# Fitting a minibinder to NHP2-like protein 1

How should a binder cover a surface where oily side chains sit right beside charged ones? Burying a leucine is generally favorable, but stripping water from a neighboring carboxylate has a cost. This site on NHP2-like protein 1 poses that problem along a helix bearing both leucines and acids.

The target sequence: MSFPLTSPRVTSCFPAGGSFLCPCGTGQETTEAGVMTEADVNPKAYPLADAHLTKKLLDLVQQSCNYKQLRKGANEATKTLNRGISEFIVMAADAEPLEIILHLPLLCEDKNVPYVFVRSKQALGRACGVSRPVIACSVTIKEGSQLKQQIQSIQQSIERLLV

The starting binder, with 66 residues in three helices: GEELMRKLYAYEDKAAPVLDKIDKTGDTEKYPDEVEDLRKEMEKLEEEFPEVMAEKRAARRRRLQG

Modelled complex:
Amino acid sequence: MSFPLTSPRVTSCFPAGGSFLCPCGTGQETTEAGVMTEADVNPKAYPLADAHLTKKLLDLVQQSCNYKQLRKGANEATKTLNRGISEFIVMAADAEPLEIILHLPLLCEDKNVPYVFVRSKQALGRACGVSRPVIACSVTIKEGSQLKQQIQSIQQSIERLLV
Amino acid sequence: GEELMRKLYAYEDKAAPVLDKIDKTGDTEKYPDEVEDLRKEMEKLEEEFPEVMAEKRAARRRRLQG
Repeated sequence: MSFPLTSPRVTSCFPAGGSFLCPCGTGQETTEAGVMTEADVNPKAYPLADAHLTKKLLDLVQQSCNYKQLRKGANEATKTLNRGISEFIVMAADAEPLEIILHLPLLCEDKNVPYVFVRSKQALGRACGVSRPVIACSVTIKEGSQLKQQIQSIQQSIERLLV
Repeated sequence: GEELMRKLYAYEDKAAPVLDKIDKTGDTEKYPDEVEDLRKEMEKLEEEFPEVMAEKRAARRRRLQG
């Protein structure tokens, strides 16, 4: 059984390295790191994937890169949408400024392509296999893709967020 | 909505070289004037977004229910 306390940065009433005491005085103390969820995210970054969906998204992005079904970058994502070859679009909610990629949601709605934000451009960059941050990427259509089932599952998950 | 889409495509043409540079470096701070110009252009377009987005999202919901 592994140690349960290797990263105790959430929810503990008795944090080993945390500031203190009051469990009932939660959401507003100096635990702003614990509020990095929706409170720290630009409200224009809609829809935002939760942690579970984010993990699945990033894994599929990485696999898409390995299968040559990934275009990295906001410009490449725009091109795939205009060409009609995109299965879905992933964007980073911490892009600064976010406005430079906000044309993508409207374009996705116009082209009927699922789209979703993840919290971290750094995490998206790692999933894309690059050492730099990536603010948007596109998983592309490929006939006979081994990822077809996973892509369809992700598209359904994203569509539930958009309803 | 067709006027907004025309403006959006014009934005895309203007944004393409800037976004390409940003995508390759991962750093918007290297191009502050160009990035700020795009941000301002998008803010103007966003004034028209709520109505158009609401229509398109409603159409999406109808497709997903069928």

All structures and binding effects here are computed rather than measured, and they may be mistaken. Each trial changes the parent sequence, meaning the best design so far, and is compared with it.

## 1. Met5→Tyr/Val35→Tyr

Binder Met5, in helix 1, touches target Leu106 and Asp110, while binder Val35, in helix 2, meets target Pro97. Is the predicted result stronger binding, weaker binding or no change?

Much weaker binding. Tyr5 hydrogen-bonds to target Asp110 but leaves Leu106, and Tyr35 keeps the proline contact. The bulkier rings may fit poorly, though neither can be blamed alone.

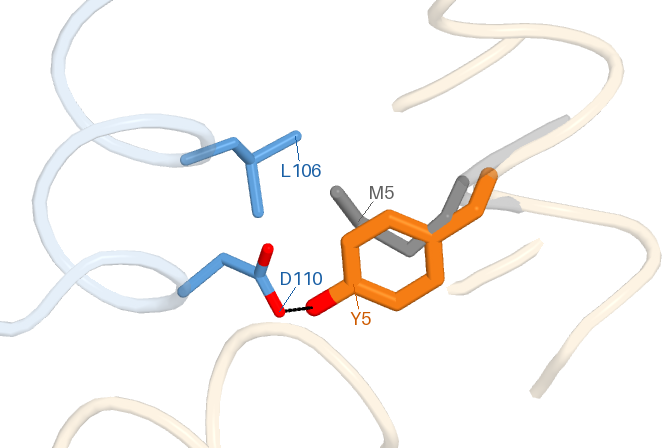
Met5→Tyr beside target Leu106 and Asp110, with the old side chain gray, the new one orange and target residues blue. Only one of the repeated predictions is pictured each time, with dashes for its possible hydrogen bonds; the description keeps to bonds found in a majority of the models.

## 2. Thr25→Gly/Arg60→Tyr

The binder's loop residue Thr25 grazes target Arg132. Its Arg60, in helix 3, forms salt bridges with target Glu109 and Glu159 and contacts Val113 and Leu162. Does predicted binding go up, go down or stay flat?

Up, and both changes enter the parent sequence. Tyr60 lies against target Glu109, Asn112, Val113, Tyr115 and Leu162, keeping a hydrogen bond to the Val113 backbone. Broad ring packing may outweigh the lost salt bridges, although Gly25, still peripheral, could contribute.

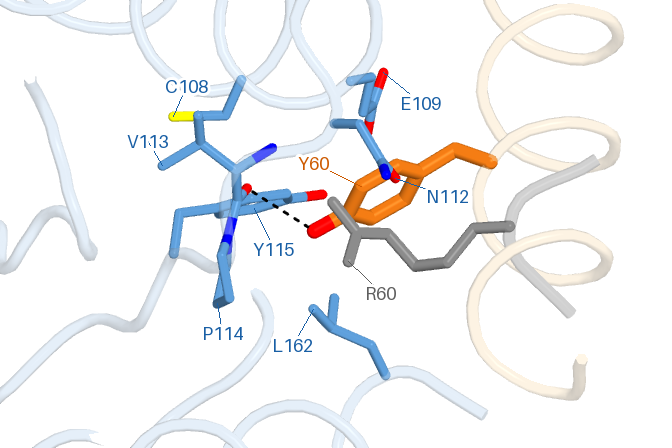
Arg60→Tyr among target Glu109, Asn112, Val113, Tyr115 and Leu162.

## 3. Asp20→Tyr/Leu64→Asn

Binder Asp20, in helix 1, skims target Asn75, and binder Leu64, in helix 3, rests on target Glu159 and Leu162. Would these changes improve the binder?

Probably not; it is predicted to be worse. Both new side chains make only marginal contact, and binder Tyr60 loses its hydrogen bond. Lost leucine packing may matter, but so may the change at position 20.

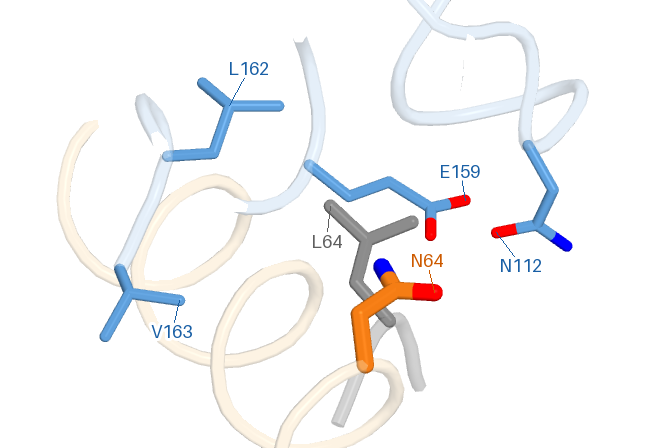
Leu64→Asn near target Asn112, Glu159, Leu162 and Val163.

## 4. Met42→Pro/Lys56→Asn

Binder Met42, in helix 2, covers target Glu99, Leu102 and His103. Binder Lys56, in helix 3, pairs with target Asp110. Could you help check whether this version beats the parent sequence?

It is predicted to be a far poorer binder. Pro42 reaches only target Leu102, and Asn56 loses the salt bridge. Proline lacks a backbone hydrogen-bond donor, so it may also distort its helix.

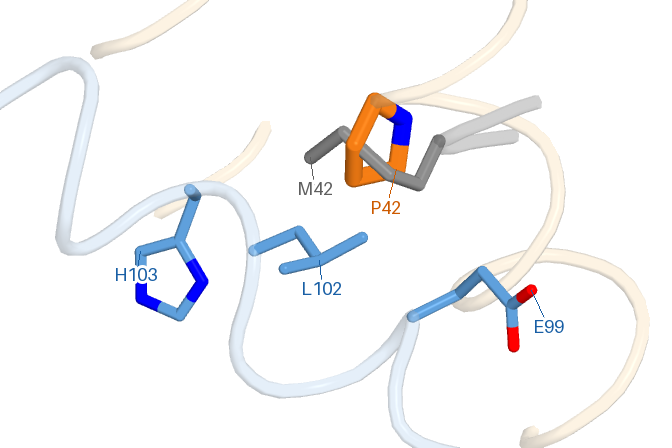
Met42→Pro beside target Glu99, Leu102 and His103.

## 5. Lys56→Leu

Binder Lys56, with its salt bridge to target Asp110, now changes alone. Is this variant predicted to be the better binder?

Yes, predicted better, and it becomes the parent sequence. Leu56 nestles against target Leu106, Glu109 and Asp110. Even acidic side chains have carbon stems, and covering these and the leucine seems worth more than the charge pair.

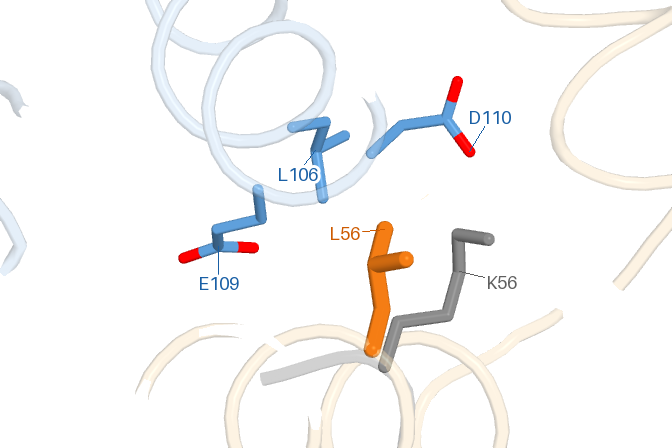
Lys56→Leu beside target Leu106, Glu109 and Asp110.

## 6. Asp23→Thr/Leu64→Phe

Binder Asp23, in helix 1, hydrogen-bonds to the backbone of target Ala74 and Asn75, and through its own backbone to target Arg132. Binder Leu64 touches target Glu159 and Leu162. Is this variant worse than the parent sequence?

Yes, its modelled binding is far worse. Thr23 touches only target Gly73, and Phe64 only target Glu159. Aspartate suits the exposed backbone amides at the start of a helix, so losing those bonds is a plausible cause.

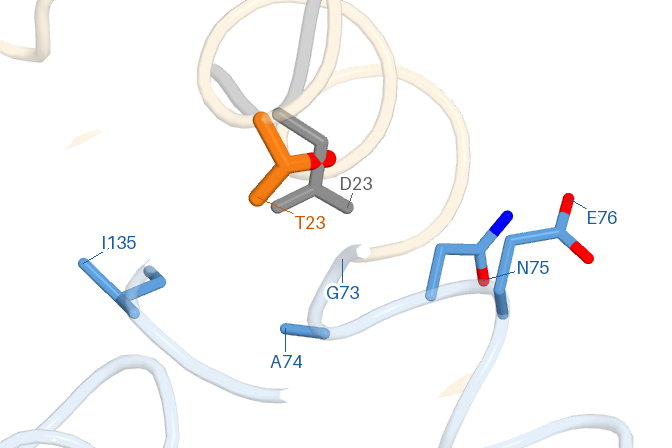
Asp23→Thr near target Gly73, Ala74 and Asn75.

## 7. Met5→Lys/Tyr60→His

Binder Met5 touches target Asp110, while binder Tyr60 fills the patch around target Tyr115 and Leu162. Where does the prediction belong: stronger, weaker or unchanged?

Weaker, by a wide margin. Lys5 gains a salt bridge to target Asp110, but His60 has no lasting contact. The smaller, more polar ring probably cannot replace tyrosine's packing.

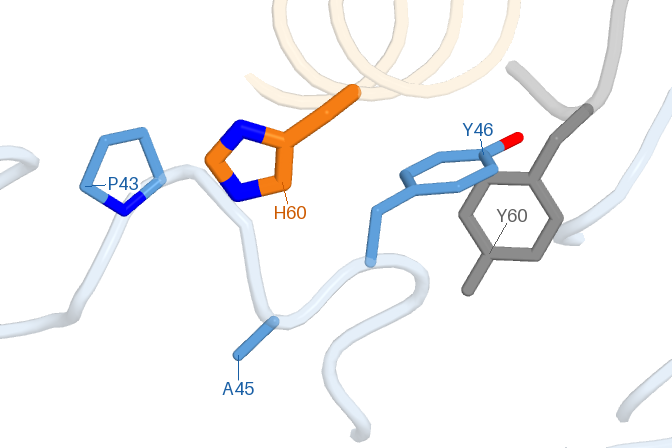
Tyr60→His, with the old binder laid onto the new pose, and target Pro43, Ala45 and Tyr46.

## 8. Leu56→Lys/Tyr60→Arg

These changes restore two starting residues, replacing binder side chains that cover target Leu106, Glu109 and Tyr115. Is computed binding up, down or flat?

Sharply down. Lys56 pairs with target Asp110 again, and Arg60 with target Glu109 and Glu159. Matching charges apparently offers less here than close packing, perhaps because charged groups must shed water to pair.

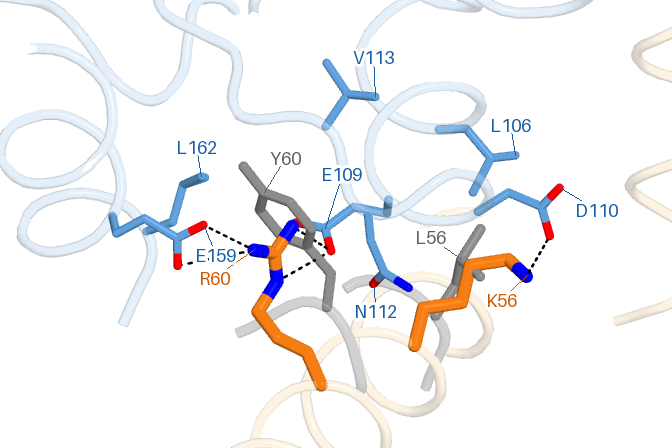
Leu56→Lys/Tyr60→Arg near target Leu106, Glu109, Asp110 and Glu159.

## 9. Ile22→Tyr/Asp23→Met

Binder Ile22, in helix 1, brushes target Ile100 and Ile135, and its neighbor Asp23 bonds to the target backbone. Would larger side chains make a better binder?

Probably not; the prediction is far worse. Tyr22 finds no stable partner, and Met23 trades the hydrogen bonds for contact with target Ile135. As in trial 6, position 23 seems to need its carboxylate, though it does not change alone.

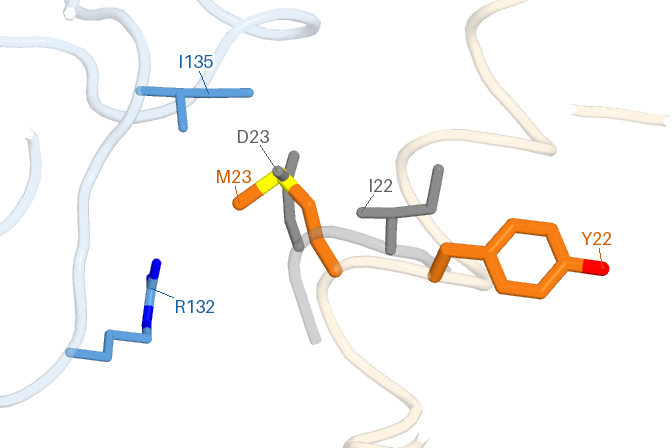
Ile22→Tyr/Asp23→Met, with the old binder laid onto the new pose, near target Arg132 and Ile135.

## 10. Glu2→Ser/Glu12→Met

In binder helix 1, Glu2 has no regular partner, while Glu12 touches target Thr78 and Leu107 and hydrogen-bonds to Asn82. If a colleague asks whether this version beats the parent sequence, what do you say?

Yes, it is expected to bind better, and both changes are carried forward. Met12 gives up the hydrogen bond but touches target Thr78, His103 and Leu107, and binder Tyr9 also meets that leucine. Nonpolar packing is the likely gain, though Ser2 could help without touching the target.

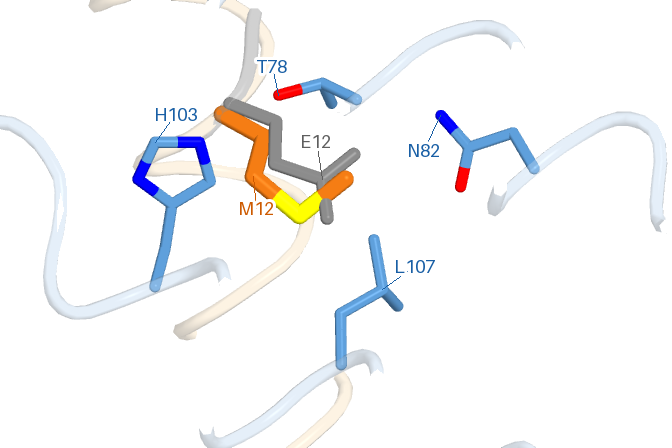
Glu12→Met among target Thr78, Asn82, His103 and Leu107.

## 11. Arg57→Lys

Binder Arg57, in helix 3, lies against target Glu109 in a salt bridge. Is lysine predicted to give the better binder?

No, predicted far worse. Lys57 contacts target Tyr46 instead, and the bridge is gone. Positive charge alone seems insufficient; arginine's reach and flat, forked tip may be what engages the glutamate.

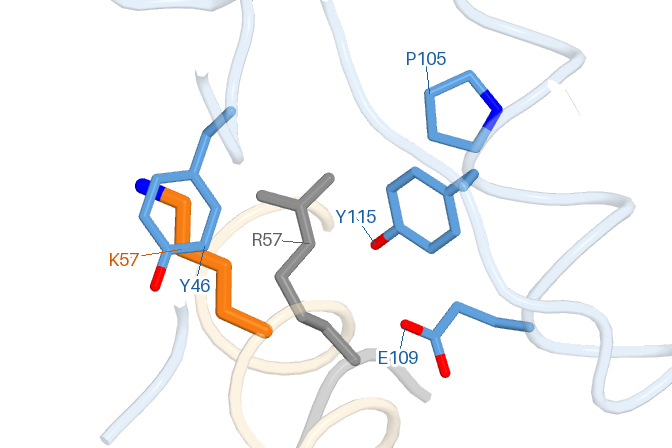
Arg57→Lys near target Tyr46, Pro105, Glu109 and Tyr115.

## 12. Tyr60→Ile

Binder Tyr60 now contacts target Glu109, Pro114, Tyr115 and Leu162, hydrogen-bonding to the Tyr115 backbone. Is the isoleucine variant worse at binding?

Yes, much worse in the prediction. Ile60 holds no persistent contact, and binder Arg57 loses its salt bridge. This lone change suggests that hydrophobicity is not enough without tyrosine's long ring and hydroxyl.

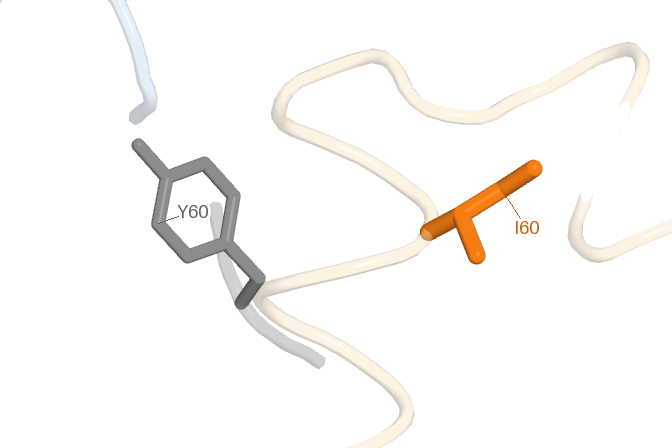
Tyr60→Ile, with the old binder laid onto the new pose and no target residue close enough to draw.

## 13. Glu43→Leu

Binder Glu43, in helix 2, has no consistent contact with the target. Would you sort this change under stronger, weaker or no change?

Essentially no change in predicted binding, so the parent sequence stays. Leu43 reaches target Glu99, but this added contact presumably buries too little to matter.

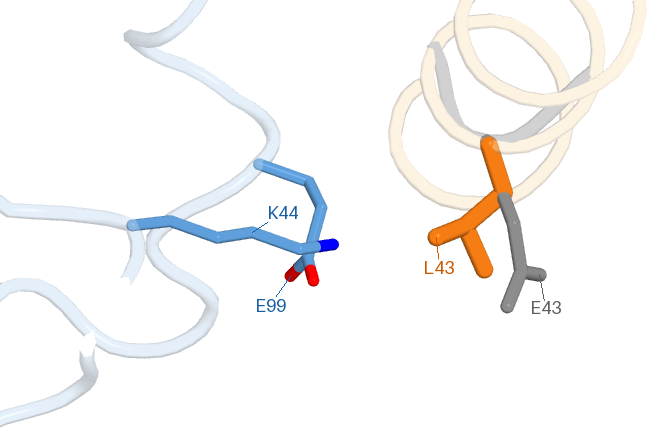
Glu43→Leu near target Lys44 and Glu99.

## 14. Phe49→Asn/Gln65→His

The binder's loop residue Phe49 has no settled target partner, and its Gln65, in helix 3, grazes target Glu159, Leu162 and Val163. Does modelled binding rise, fall or stay flat?

It falls. His65 rests on target Val163, Asn49 stays unengaged, and binder Leu56 loses target Asp110. The changed residues' own contacts do not explain the decline.

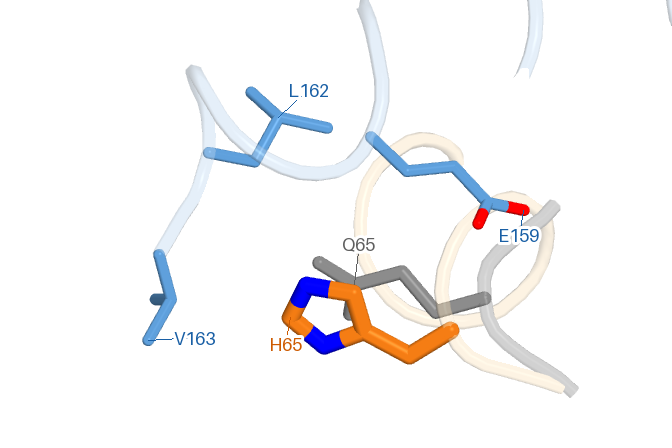
Gln65→His near target Glu159, Leu162 and Val163.

## 15. Glu46→Met/Gln65→His

Binder Glu46, in helix 2, forms a salt bridge with target Lys44, while binder Gln65 skims the target's C-terminal end. Would this pair improve binding?

Probably not; it is computed to be worse. Neither new residue keeps hold of the target. The lost bridge may matter, but His65 appears in trial 14 too and could share the blame.

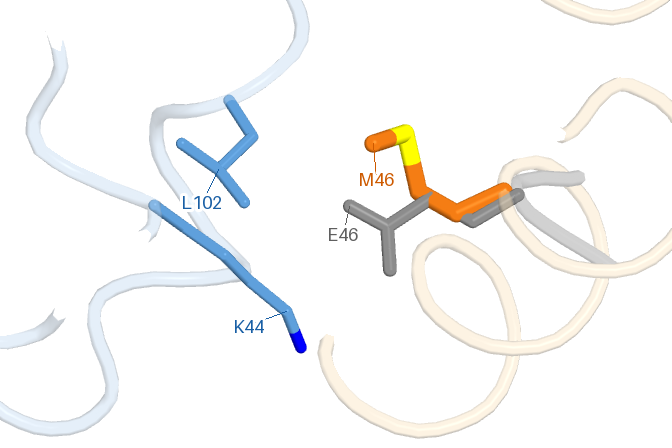
Glu46→Met near target Lys44 and Leu102.

## 16. Leu56→Val

Binder Leu56 spans target Leu106, Glu109 and Asp110. Can you offer a second opinion on whether valine outdoes the parent sequence?

It makes a much poorer predicted binder. Val56 touches only target Glu109, and binder Arg57 loses its bridge. Valine is probably too short, and its branching near the backbone is less suited to a helix.

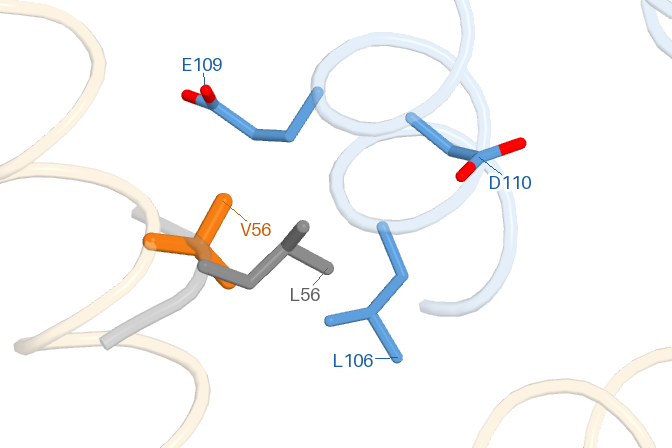
Leu56→Val beside target Leu106, Glu109 and Asp110.

## 17. Asp20→Tyr

Binder Asp20 now touches target Asn75 and sits near the like charge of target Glu76. Is tyrosine predicted to do better?

No, predicted far worse, despite removing that repulsion. Tyr20 scarcely reaches target Asn75, and binder Asp23 loses packing against target Ala74. The large ring may unsettle this polar corner, which would also fit trial 3.

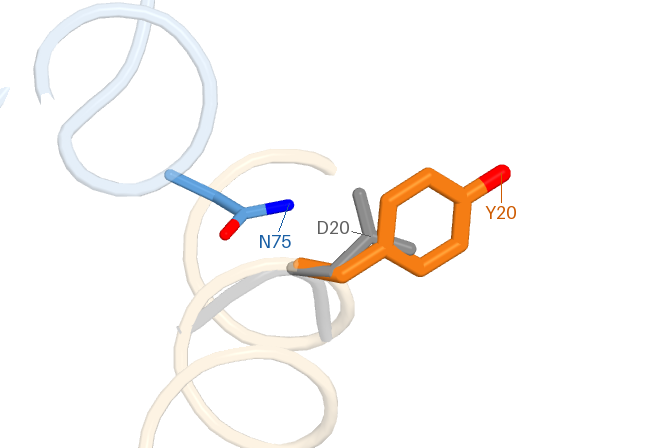
Asp20→Tyr beside target Asn75.

## 18. Asp13→Glu/Glu41→Ala

Neither binder Asp13, in helix 1, nor Glu41, in helix 2, reliably touches the target. Is this variant worse than the parent sequence?

Yes, its expected binding is worse. The new residues also stay clear, yet binder Leu56 loses target Asp110 and binder Arg57 loses target Glu109. The contacts do not reveal how these changes cause that shift.

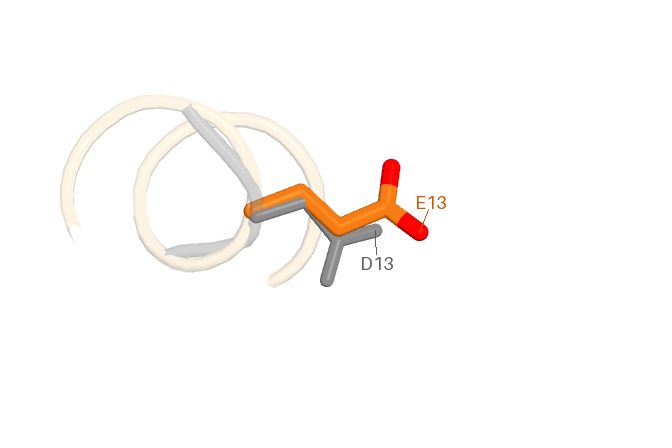
Asp13→Glu, with no target residue close enough to draw.

## What this target wants from a binder

The best design comes from trial 10 and carries Glu2→Ser/Glu12→Met/Thr25→Gly/Lys56→Leu/Arg60→Tyr. It is predicted to bind far better than the start, with a confidently modelled interface.

Its sequence: GSELMRKLYAYMDKAAPVLDKIDKGGDTEKYPDEVEDLRKEMEKLEEEFPEVMAELRAAYRRRLQG

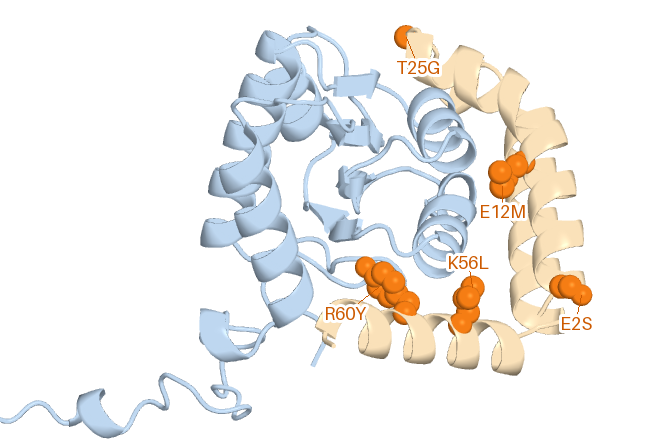
The final complex, with the target pale blue, the binder pale orange and side chains that differ from the start as orange spheres.

The predictions most clearly favor three residues on binder helix 3, each tested alone: leucine at 56 to span target Leu106 and the nearby acids, arginine at 57 to pair with target Glu109, and tyrosine at 60 to pack around target Tyr115 and bond to its backbone. In binder helix 1, they prefer aspartate to tyrosine at 20.

With less certainty, because the changes come in pairs, they favor binder methionines at 12 and 42 near target His103, aspartate at 23 for the target's backbone amides, and glutamate at 46 opposite target Lys44.

They disfavor shortening the helix 3 anchors, trading the packing at 56 and 60 for salt bridges, and probably putting proline in helix 2. Overall, the predictions favor snug, uncharged side chains over the target's leucines, with polar residues kept where they meet a specific partner.